The target is the host attachment protein from Hyphomicrobiaceae bacterium.

Target sequence: MKLGANMWIAVLDGAKGLVLVNEGTALEPRLVVRQSFSQDNPPTREQGSDRPGRMNDAVGRHKSSMEAPDLHQRAEDEFVSGIVGELEGAAAKGAFDKIVLVAPPVALGTIRKEIGRALQDKIVKEIAADYVKLPVSEIGKAVERALEG

Starting minibinder sequence: QRYYDLEVRFRDGNVVARIRQRDNPNEVTVEYFVRRGGNRFRVLPIFNSRAEAERFVREKVRELRREEAQ

Co-folded model of the target and the binder:
């Protein structure tokens, strides 16, 4: 299969994502970044309601200690799930007919758990890799190779 | 450099979406925020025109407000 005109490529990991679109042809591809995703969590989030202070007689000792790797992985899983939700909505609206997914194995696992019918029907290839930081031209070459194989 | 800025906010004052236009390219970027599982992430779609970007923002804000009400 060729990297066809208007084909989408979603490239993501647990921290960032990109949507590339081939705005050229299969013979002369032209990949353009049309969307990006990033986490936007505040660096610190206290009890949030400390401003009134009325519930705060000695409550400071109740501070959550979910600073372990589990919290980090859960945030990454939720980020990936959020991207899947956006892609599912776009698929349902007919924004694309064919999409290639490029993501590390853990993220692909999360995608498979969250994926809906509209998006699933349009996936033509999955590539288990973290290509988010590659130049667009290198991503395109890797996708073309994978589609040919 | 920014040329334009359009903001739409929820009732709690948090920004829903912004439109920004970059200096050199004829590209219009929308920035909007999605909340999931206690986390927030930024989405940045890119359009070829301001009219397209504004249409997208209007539709996306409508969707996000429906989700907030549920």
């Amino acid at each position: 299969m060729k990297l066809g005109a208007n084909m989408w490529i979603a490239v993501l990991d647990g921290a960032k994502g990109l949507v590339l679109v081939n705005e050229g042809t299969a013979l002369e591809p032209r990949l353009v970044v049309r969307q990006s995703f990033s986490q936007d969590n505040p660096p610190t989030r206290e009890q949030g309601s400390d401003r009134p202070g009325r519930m705060n007689d000695a409550v400071g000792r109740h501070k959550s200690s979910m600073e372990a790797p589990d919290l980090h992985q859960r945030a990454e899983d939720e980020f990936v799930s959020g991207i899947v939700g956006e892609l599912e909505g776009a698929a349902a609206k007919g924004a694309f007919d064919k999409i290639v997914l490029v993501a590390p194995p853990v993220a692909l696992g999360t995608i498979r758990k969250e994926i809906g019918r509209a998006l699933q029907d349009k996936i033509v290839k999955e590539i288990a890799a973290d290509y988010v930081k590659l130049p667009v031209s290198e991503i395109g070459k890797a996708v073309e190779r994978a589609l040919e194989g | 450099q920014r040329y334009y800025d359009l903001e739409v906010r929820f009732r709690d004052g948090n920004v829903v979406a912004r439109i920004r236009q970059r200096d050199n390219p004829n590209e219009v970027t929308v920035e909007y925020f999605v909340r999931r599982g206690g986390n927030r992430f930024r989405v940045l779609p890119i359009f070829n025109s301001r009219a397209e970007a504004e249409r997208f923002v209007r539709e996306k804000v409508r969707e996000l407000r429906r989700e907030e009400a549920q």

All structures and binding outcomes described here come from computational prediction, and none has been measured.

## Variant 1: position 39

Substituting N to Y at position 39, in the binder's fourth strand, improves predicted binding. The asparagine hydrogen bonds to target N41 and E78 and touches A75. The tyrosine gives up those hydrogen bonds but lies against target N41, R74, A75 and E78, while binder R36 gains a salt bridge to E78. A broad aromatic ring probably covers this helical surface better than a small amide does. The variant becomes the current lead.

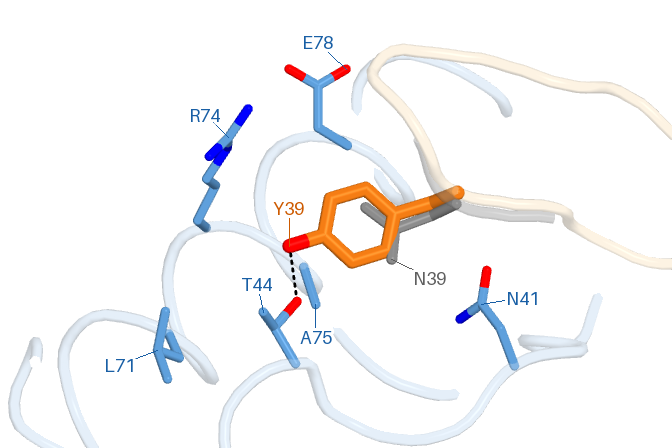
N to Y at binder position 39 near target N41, R74, A75 and E78, with the old side chain in gray, the new one in orange and target residues in blue. Each close-up shows one of several predicted models, with close polar atoms joined by dashes; some don't hold up in repeat predictions, and the text doesn't count them.

## Variant 2: position 45

P to R at position 45, also in the fourth strand, gives a better predicted binder. Both residues rest against target Q35, so the contacts do not explain the gain. This strand pairs with a target strand through neighboring binder residues L44 and I46, and removing proline, which fits poorly in most β-strands, may favor that geometry. R45 is carried forward.

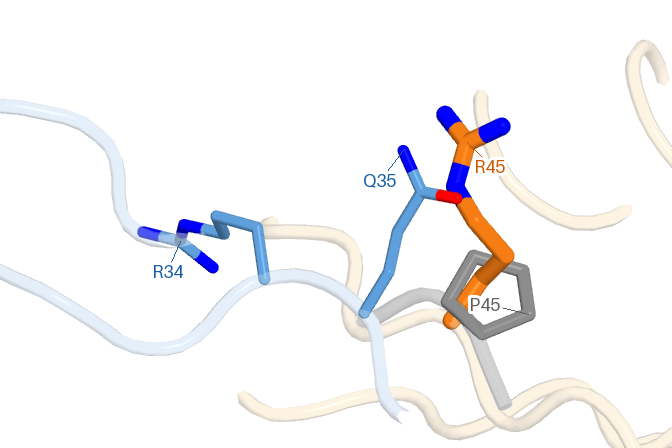
P to R at binder position 45, with target R34 and Q35.

## Variant 3: positions 24 and 51

With N to D at loop position 24 and A to R at position 51 in the binder's helix, predicted binding is essentially unchanged. Neither position makes a stable contact with the target before or after, so the new charges apparently have no partner there. Neither substitution is kept.

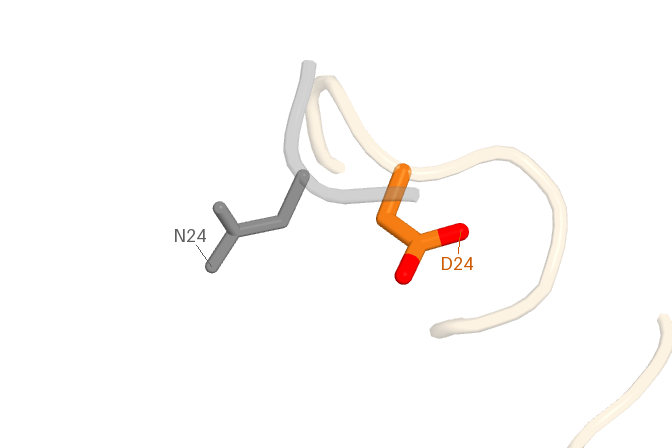
N to D at binder position 24, with no target residue near enough to be shown.

## Variant 4: positions 16 and 33

The modelled interaction gets stronger with V to M at position 16, in the second strand, and F to R at position 33, in the third. Residue 16 stays out of contact. At 33, a phenylalanine touching target D40 gives way to an arginine that forms a salt bridge with it. Binder R40 meanwhile trades its own salt bridge to D40 for a hydrogen bond to that residue's backbone. A positive side chain plausibly suits this acidic loop, although the two substitutions are not tested separately. Both enter the current lead.

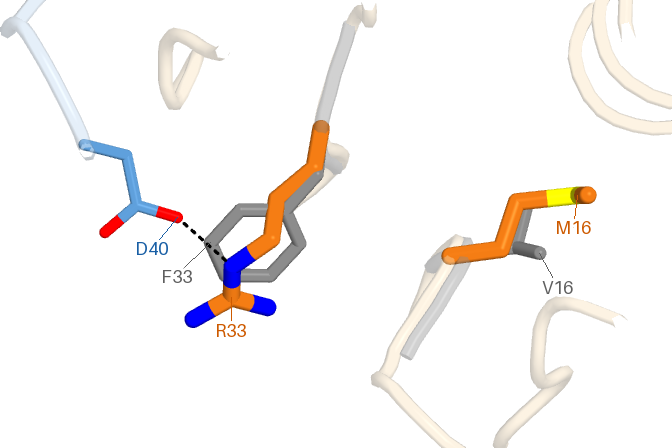
F to R at binder position 33 and V to M at position 16, with target D40.

## Variant 5: position 48

N to R at position 48, in the loop after the fourth strand, produces a predicted loss. The asparagine hydrogen bonds to target R34, whereas the arginine forms a salt bridge with target E23 instead. Binder R45 now sits near the like charge of R34, and binder F41 loses contact with target F37 and G82. The new ion pair seems not to compensate for these changes, and N48 is retained.

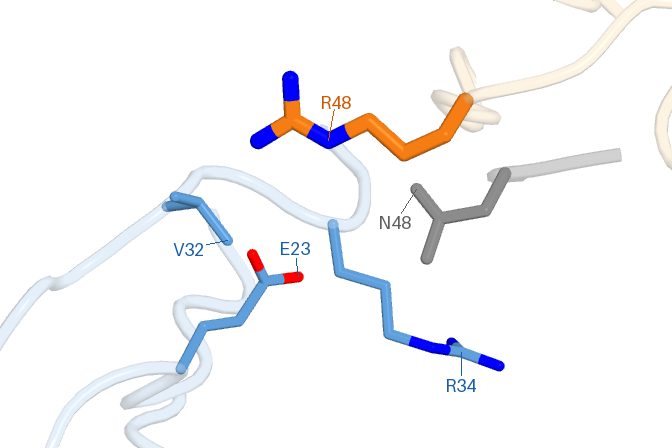
N to R at binder position 48, with target E23, V32 and R34.

## Variant 6: positions 14 and 15

N to I at position 14 and V to P at position 15, both in a binder loop, together bring a predicted gain. Neither position engages the target in either design, although binder R40 recovers its salt bridge to target D40. The effect may be indirect, perhaps through a stiffer loop, but the contacts do not establish a cause or separate the substitutions. This variant becomes the current lead.

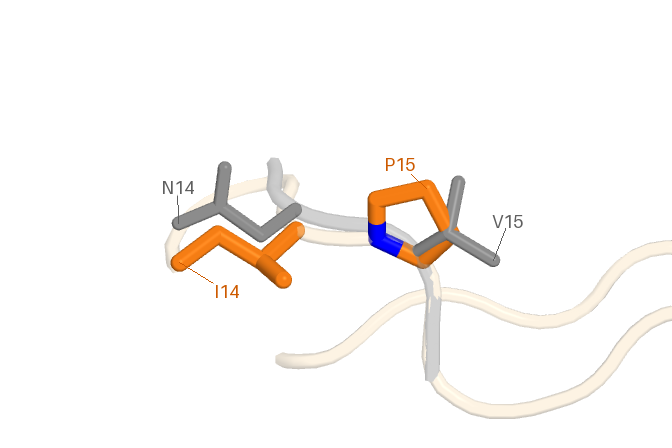
N to I at binder position 14 and V to P at position 15, with no target residue within drawing range.

## Variant 7: positions 33 and 39

Reverting R to F at position 33 and Y to N at position 39 makes a much poorer predicted binder. F33 still touches target D40 but cannot form the salt bridge. N39 regains its hydrogen bonds to target N41 and E78 but does not reach R74, and binder R36 loses its salt bridge to E78. The result agrees with variants 1 and 4, without showing how much each reversal costs. The current lead keeps R33 and Y39.

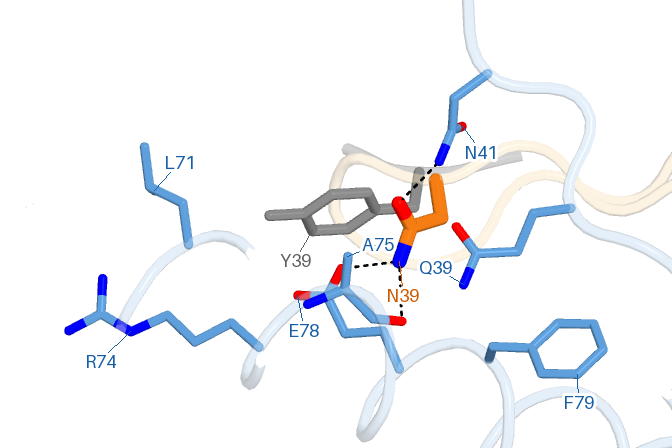
Y to N at binder position 39, with target N41, R74, A75, E78 and F79.

## Variant 8: positions 39 and 48

Predicted binding is sharply reduced by Y to N at position 39 combined with N to Y at position 48. The tyrosine's broad contact at 39 shrinks to a hydrogen bond with target E78, and the salt bridge from binder R36 to E78 again disappears. Y48 only grazes target V32 and V33, leaving no hydrogen bond to R34. Both sites lose interactions, so either could contribute. The pair is discarded.

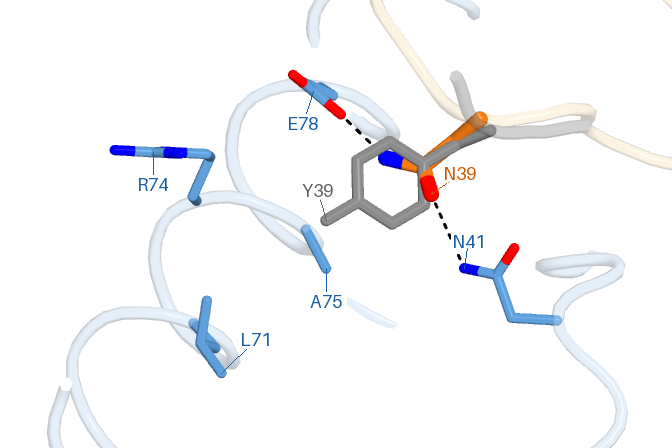
Y to N at binder position 39, with target N41, L71, R74, A75 and E78.

## Variant 9: positions 17 and 48

A to R at position 17, in the second strand, together with N to R at position 48 causes a large predicted loss. Residue 17 has no lasting target contact in either form. R48 again exchanges the hydrogen bond to target R34 for a salt bridge to E23, and here it lies close to the positive charges of target R30 and R34. Repulsion is a plausible cost, while an indirect effect of R17 remains possible. The current lead stands.

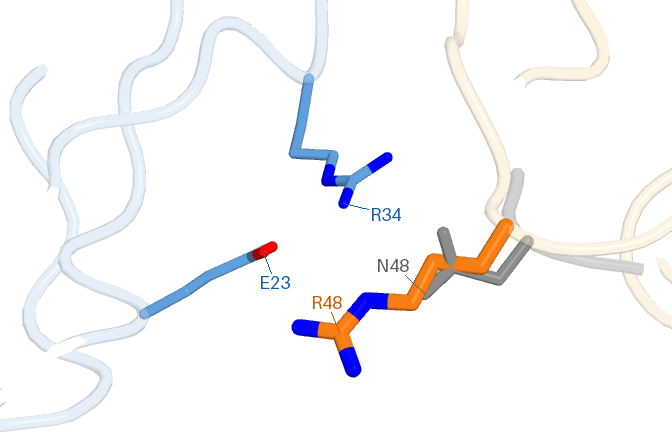
N to R at binder position 48, with target E23 and R34.

## Variant 10: position 36

With R to Q at position 36, in the third strand, the modelled interaction gets weaker. The arginine forms salt bridges to target E78 and E114 and touches S81. Glutamine hydrogen bonds to E78 and contacts S81 and G82, but it is uncharged and no longer engages E114. Binder R40 also loses its salt bridge to target D40. This acidic patch appears to prefer a long, positive side chain, and R36 stays.

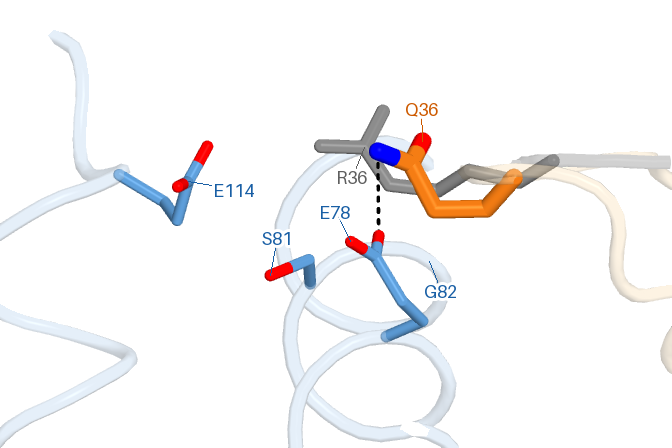
R to Q at binder position 36, with target E78, S81, G82 and E114.

## Variant 11: positions 40 and 48

R to K at position 40, in the fourth strand, and N to F at position 48 yield a far poorer predicted binder. K40 preserves the backbone hydrogen bonds to target D40 and N41 but, despite its charge, not the salt bridge to D40. F48 rests against target R34 and cannot replace the asparagine's hydrogen bond. Binder F41 also loses contact with target F37 and E86. The loss cannot be assigned to one substitution, and neither is adopted.

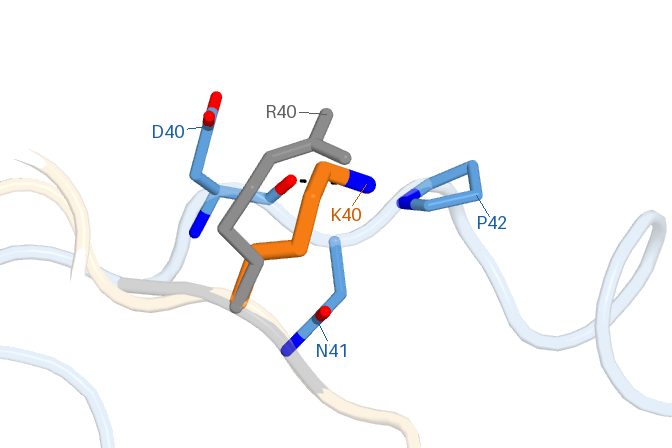
R to K at binder position 40, with target D40, N41 and P42.

## Variant 12: positions 34 and 60

Predicted binding falls steeply with V to A at position 34, in the third strand, and K to V at position 60, in the helix. In the current lead, V34 only brushes target E86, while K60 forms a salt bridge with it. The variant cannot be placed reliably on the target, so its contacts are unknown. Valine cannot supply that salt bridge, and the smaller alanine might loosen the binder's own fold. Both substitutions are dropped.

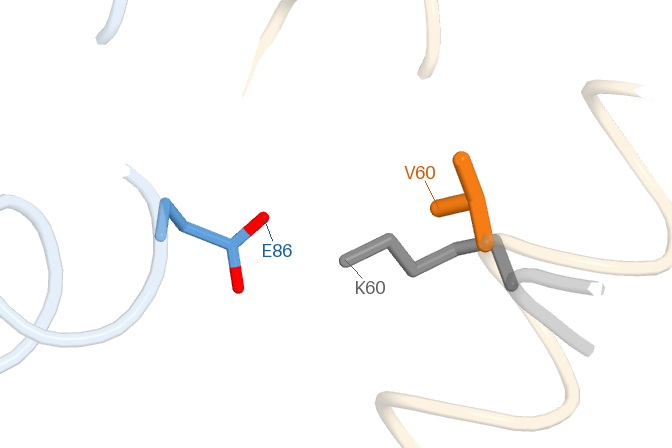
K to V at binder position 60 near target E86, with the variant superimposed on the current lead's pose.

## Variant 13: positions 36 and 46

Pairing R to Q at position 36 with I to E at position 46, in the fourth strand, reduces predicted binding. Q36 behaves as in variant 10, giving up the salt bridges to target E78 and E114. E46 keeps the backbone pairing with target R34 and lies against it, but loses a further hydrogen bond to that residue and forms no salt bridge. Since Q36 alone gives a predicted loss, the glutamate's effect is unclear. Neither is carried forward.

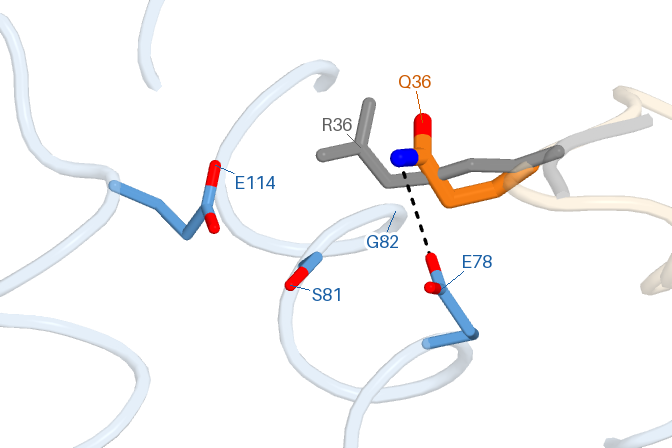
R to Q at binder position 36, with target E78, S81, G82 and E114.

## Variant 14: position 46

On its own, I to D at position 46 makes the modelled interaction much weaker. The backbone pairing with target R34 survives, but the further hydrogen bond is lost and, as with glutamate, no salt bridge forms. The binder settles in a different position, losing contacts from its Y32, Y39 and R40 to target E86, N41 and D40, respectively. Aspartate favors β-strands much less than isoleucine does, which may disturb the paired edge. I46 is retained.

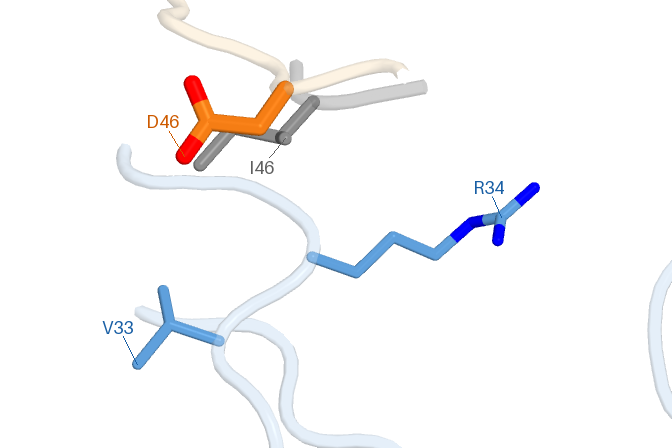
I to D at binder position 46, with target V33 and R34.

## Variant 15: position 37

G to E at position 37, in the loop between the third and fourth strands, leaves predicted binding about the same. Glycine has only marginal contact with target E78. The glutamate lies against that residue, while binder R42 loses a contact with target D40. Added contact between like-charged side chains may offer little net benefit. The current lead keeps G37.

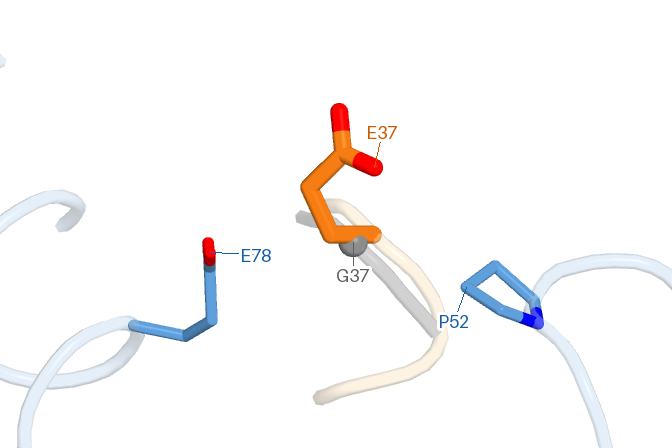
G to E at binder position 37, with target P52 and E78.

## Variant 16: positions 40 and 41

A large predicted loss follows R to K at position 40 and F to K at position 41, and the model finds no dependable arrangement for the complex. In the current lead, R40 binds target D40, and F41 nestles against target F37, F79, G82 and E86. Lysine at 41 would put a charge into a largely hydrophobic site, a likely penalty. However, K40 also appears in the large predicted loss of variant 11, so it may share responsibility. Neither is kept.

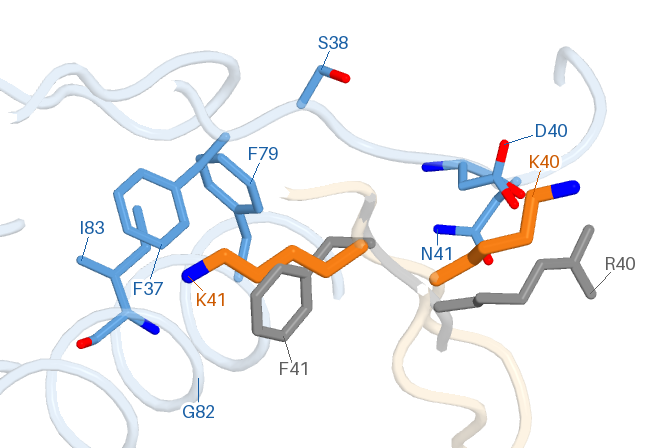
F to K at binder position 41 and R to K at position 40, overlaid on the current lead's pose, with target F37, D40, F79 and G82.

## Variant 17: position 59

Predicted binding shows no clear change with E to Q at position 59, in the helix. The glutamate's salt bridge to target K93 becomes a faint contact, but binder E63, one helical turn away, forms a salt bridge to K93 in its place. That exchange probably explains the tolerance. E59 remains in the current lead.

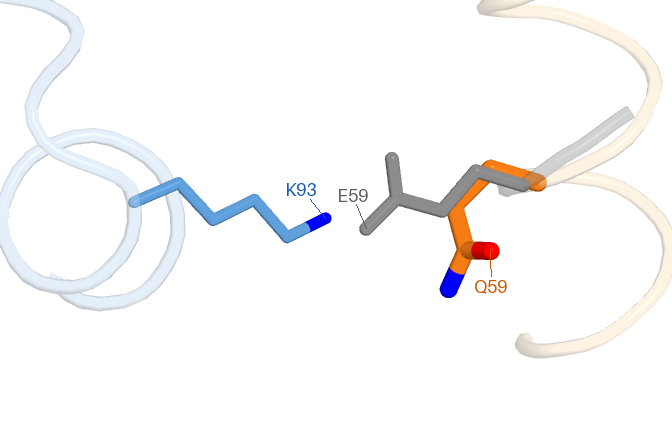
E to Q at binder position 59, with target K93.

## Variant 18: positions 36 and 60

The variant with R to K at position 36 and K to Q at position 60 is a much poorer predicted binder. K36 still touches target S81 but forms no salt bridge to E78 or E114, suggesting that arginine's reach and shape matter as well as its charge. Q60 loses the salt bridge to target E86, and binder F41 loses contact with E86 too. The two effects cannot be separated, and the pair is not adopted.

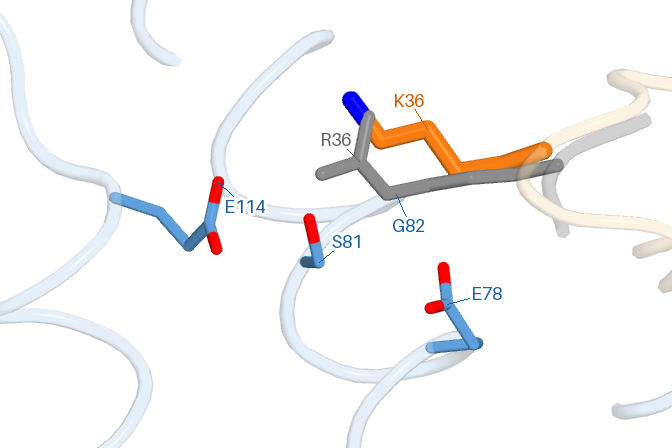
R to K at binder position 36, with target E78, S81, G82 and E114.

## Variant 19: positions 39 and 44

Y to T at position 39 and L to R at position 44, both in the fourth strand, greatly reduce predicted binding. T39 hydrogen bonds to target E78 but leaves N41, R74 and A75 uncovered. The salt bridges from binder R36 to E78 and from binder R40 to target D40 also disappear. R44 maintains the backbone pairing with target S36. Losing the ring fits the earlier results at 39, though R44 may contribute. The current lead is unchanged.

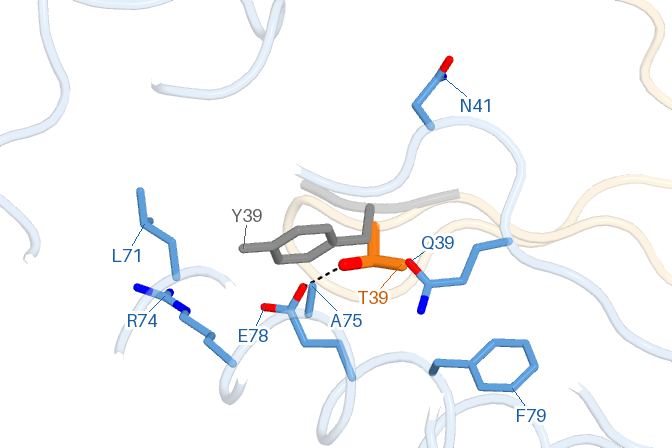
Y to T at binder position 39, with target N41, R74, A75, E78 and F79.

## What the predictions favor

The best design is variant 6, which carries I14, P15, M16, R33, Y39 and R45. It is a far better predicted binder than the starting design, and its interface is modelled with confidence.

Final sequence: QRYYDLEVRFRDGIPMARIRQRDNPNEVTVEYRVRRGGYRFRVLRIFNSRAEAERFVREKVRELRREEAQ

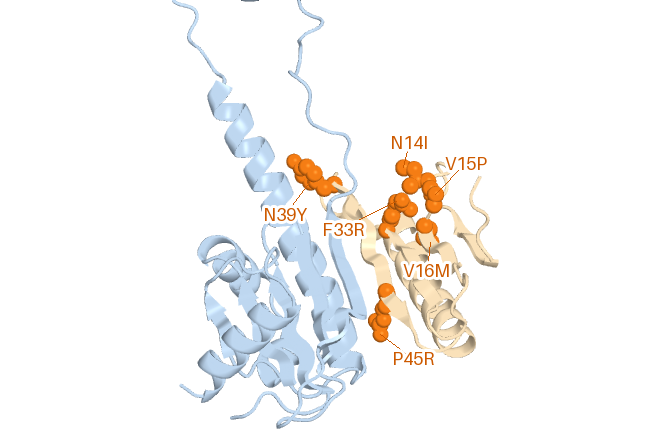
The final complex, with the target in pale blue, the binder in pale orange and side chains that differ from the start as orange spheres.

The predictions favor a binder strand that extends the target's sheet, with binder positions 40, 42, 44 and 46 pairing through their backbones with target D40, S38, S36 and R34. Arginine is preferred over proline at 45, and isoleucine over aspartate at 46. At 48, the small, polar asparagine hydrogen bonds to target R34, and every variant with a bulkier residue there is a poorer predicted binder.

Aromatic side chains cover the target's helical face. Binder Y39 spans target R74, A75 and E78, and binder Y32 meets target E86. Binder F41 fills the hydrophobic site by target F37 and F79, although it is replaced only alongside another substitution.

Positive side chains match the surrounding acidic residues: binder R33 and R40 at target D40, binder R36 at target E78 and E114, and binder K60 at target E86. Only R36 is tested alone, but no variant suggests that lysine can stand in for arginine at 36 or 40. Target K93 appears content with a glutamate at either binder position 59 or 63. The changes to avoid are small polar residues at 39, loss of these positive charges, added positive charge at 48 beside target R34 and, probably, a charge at 41.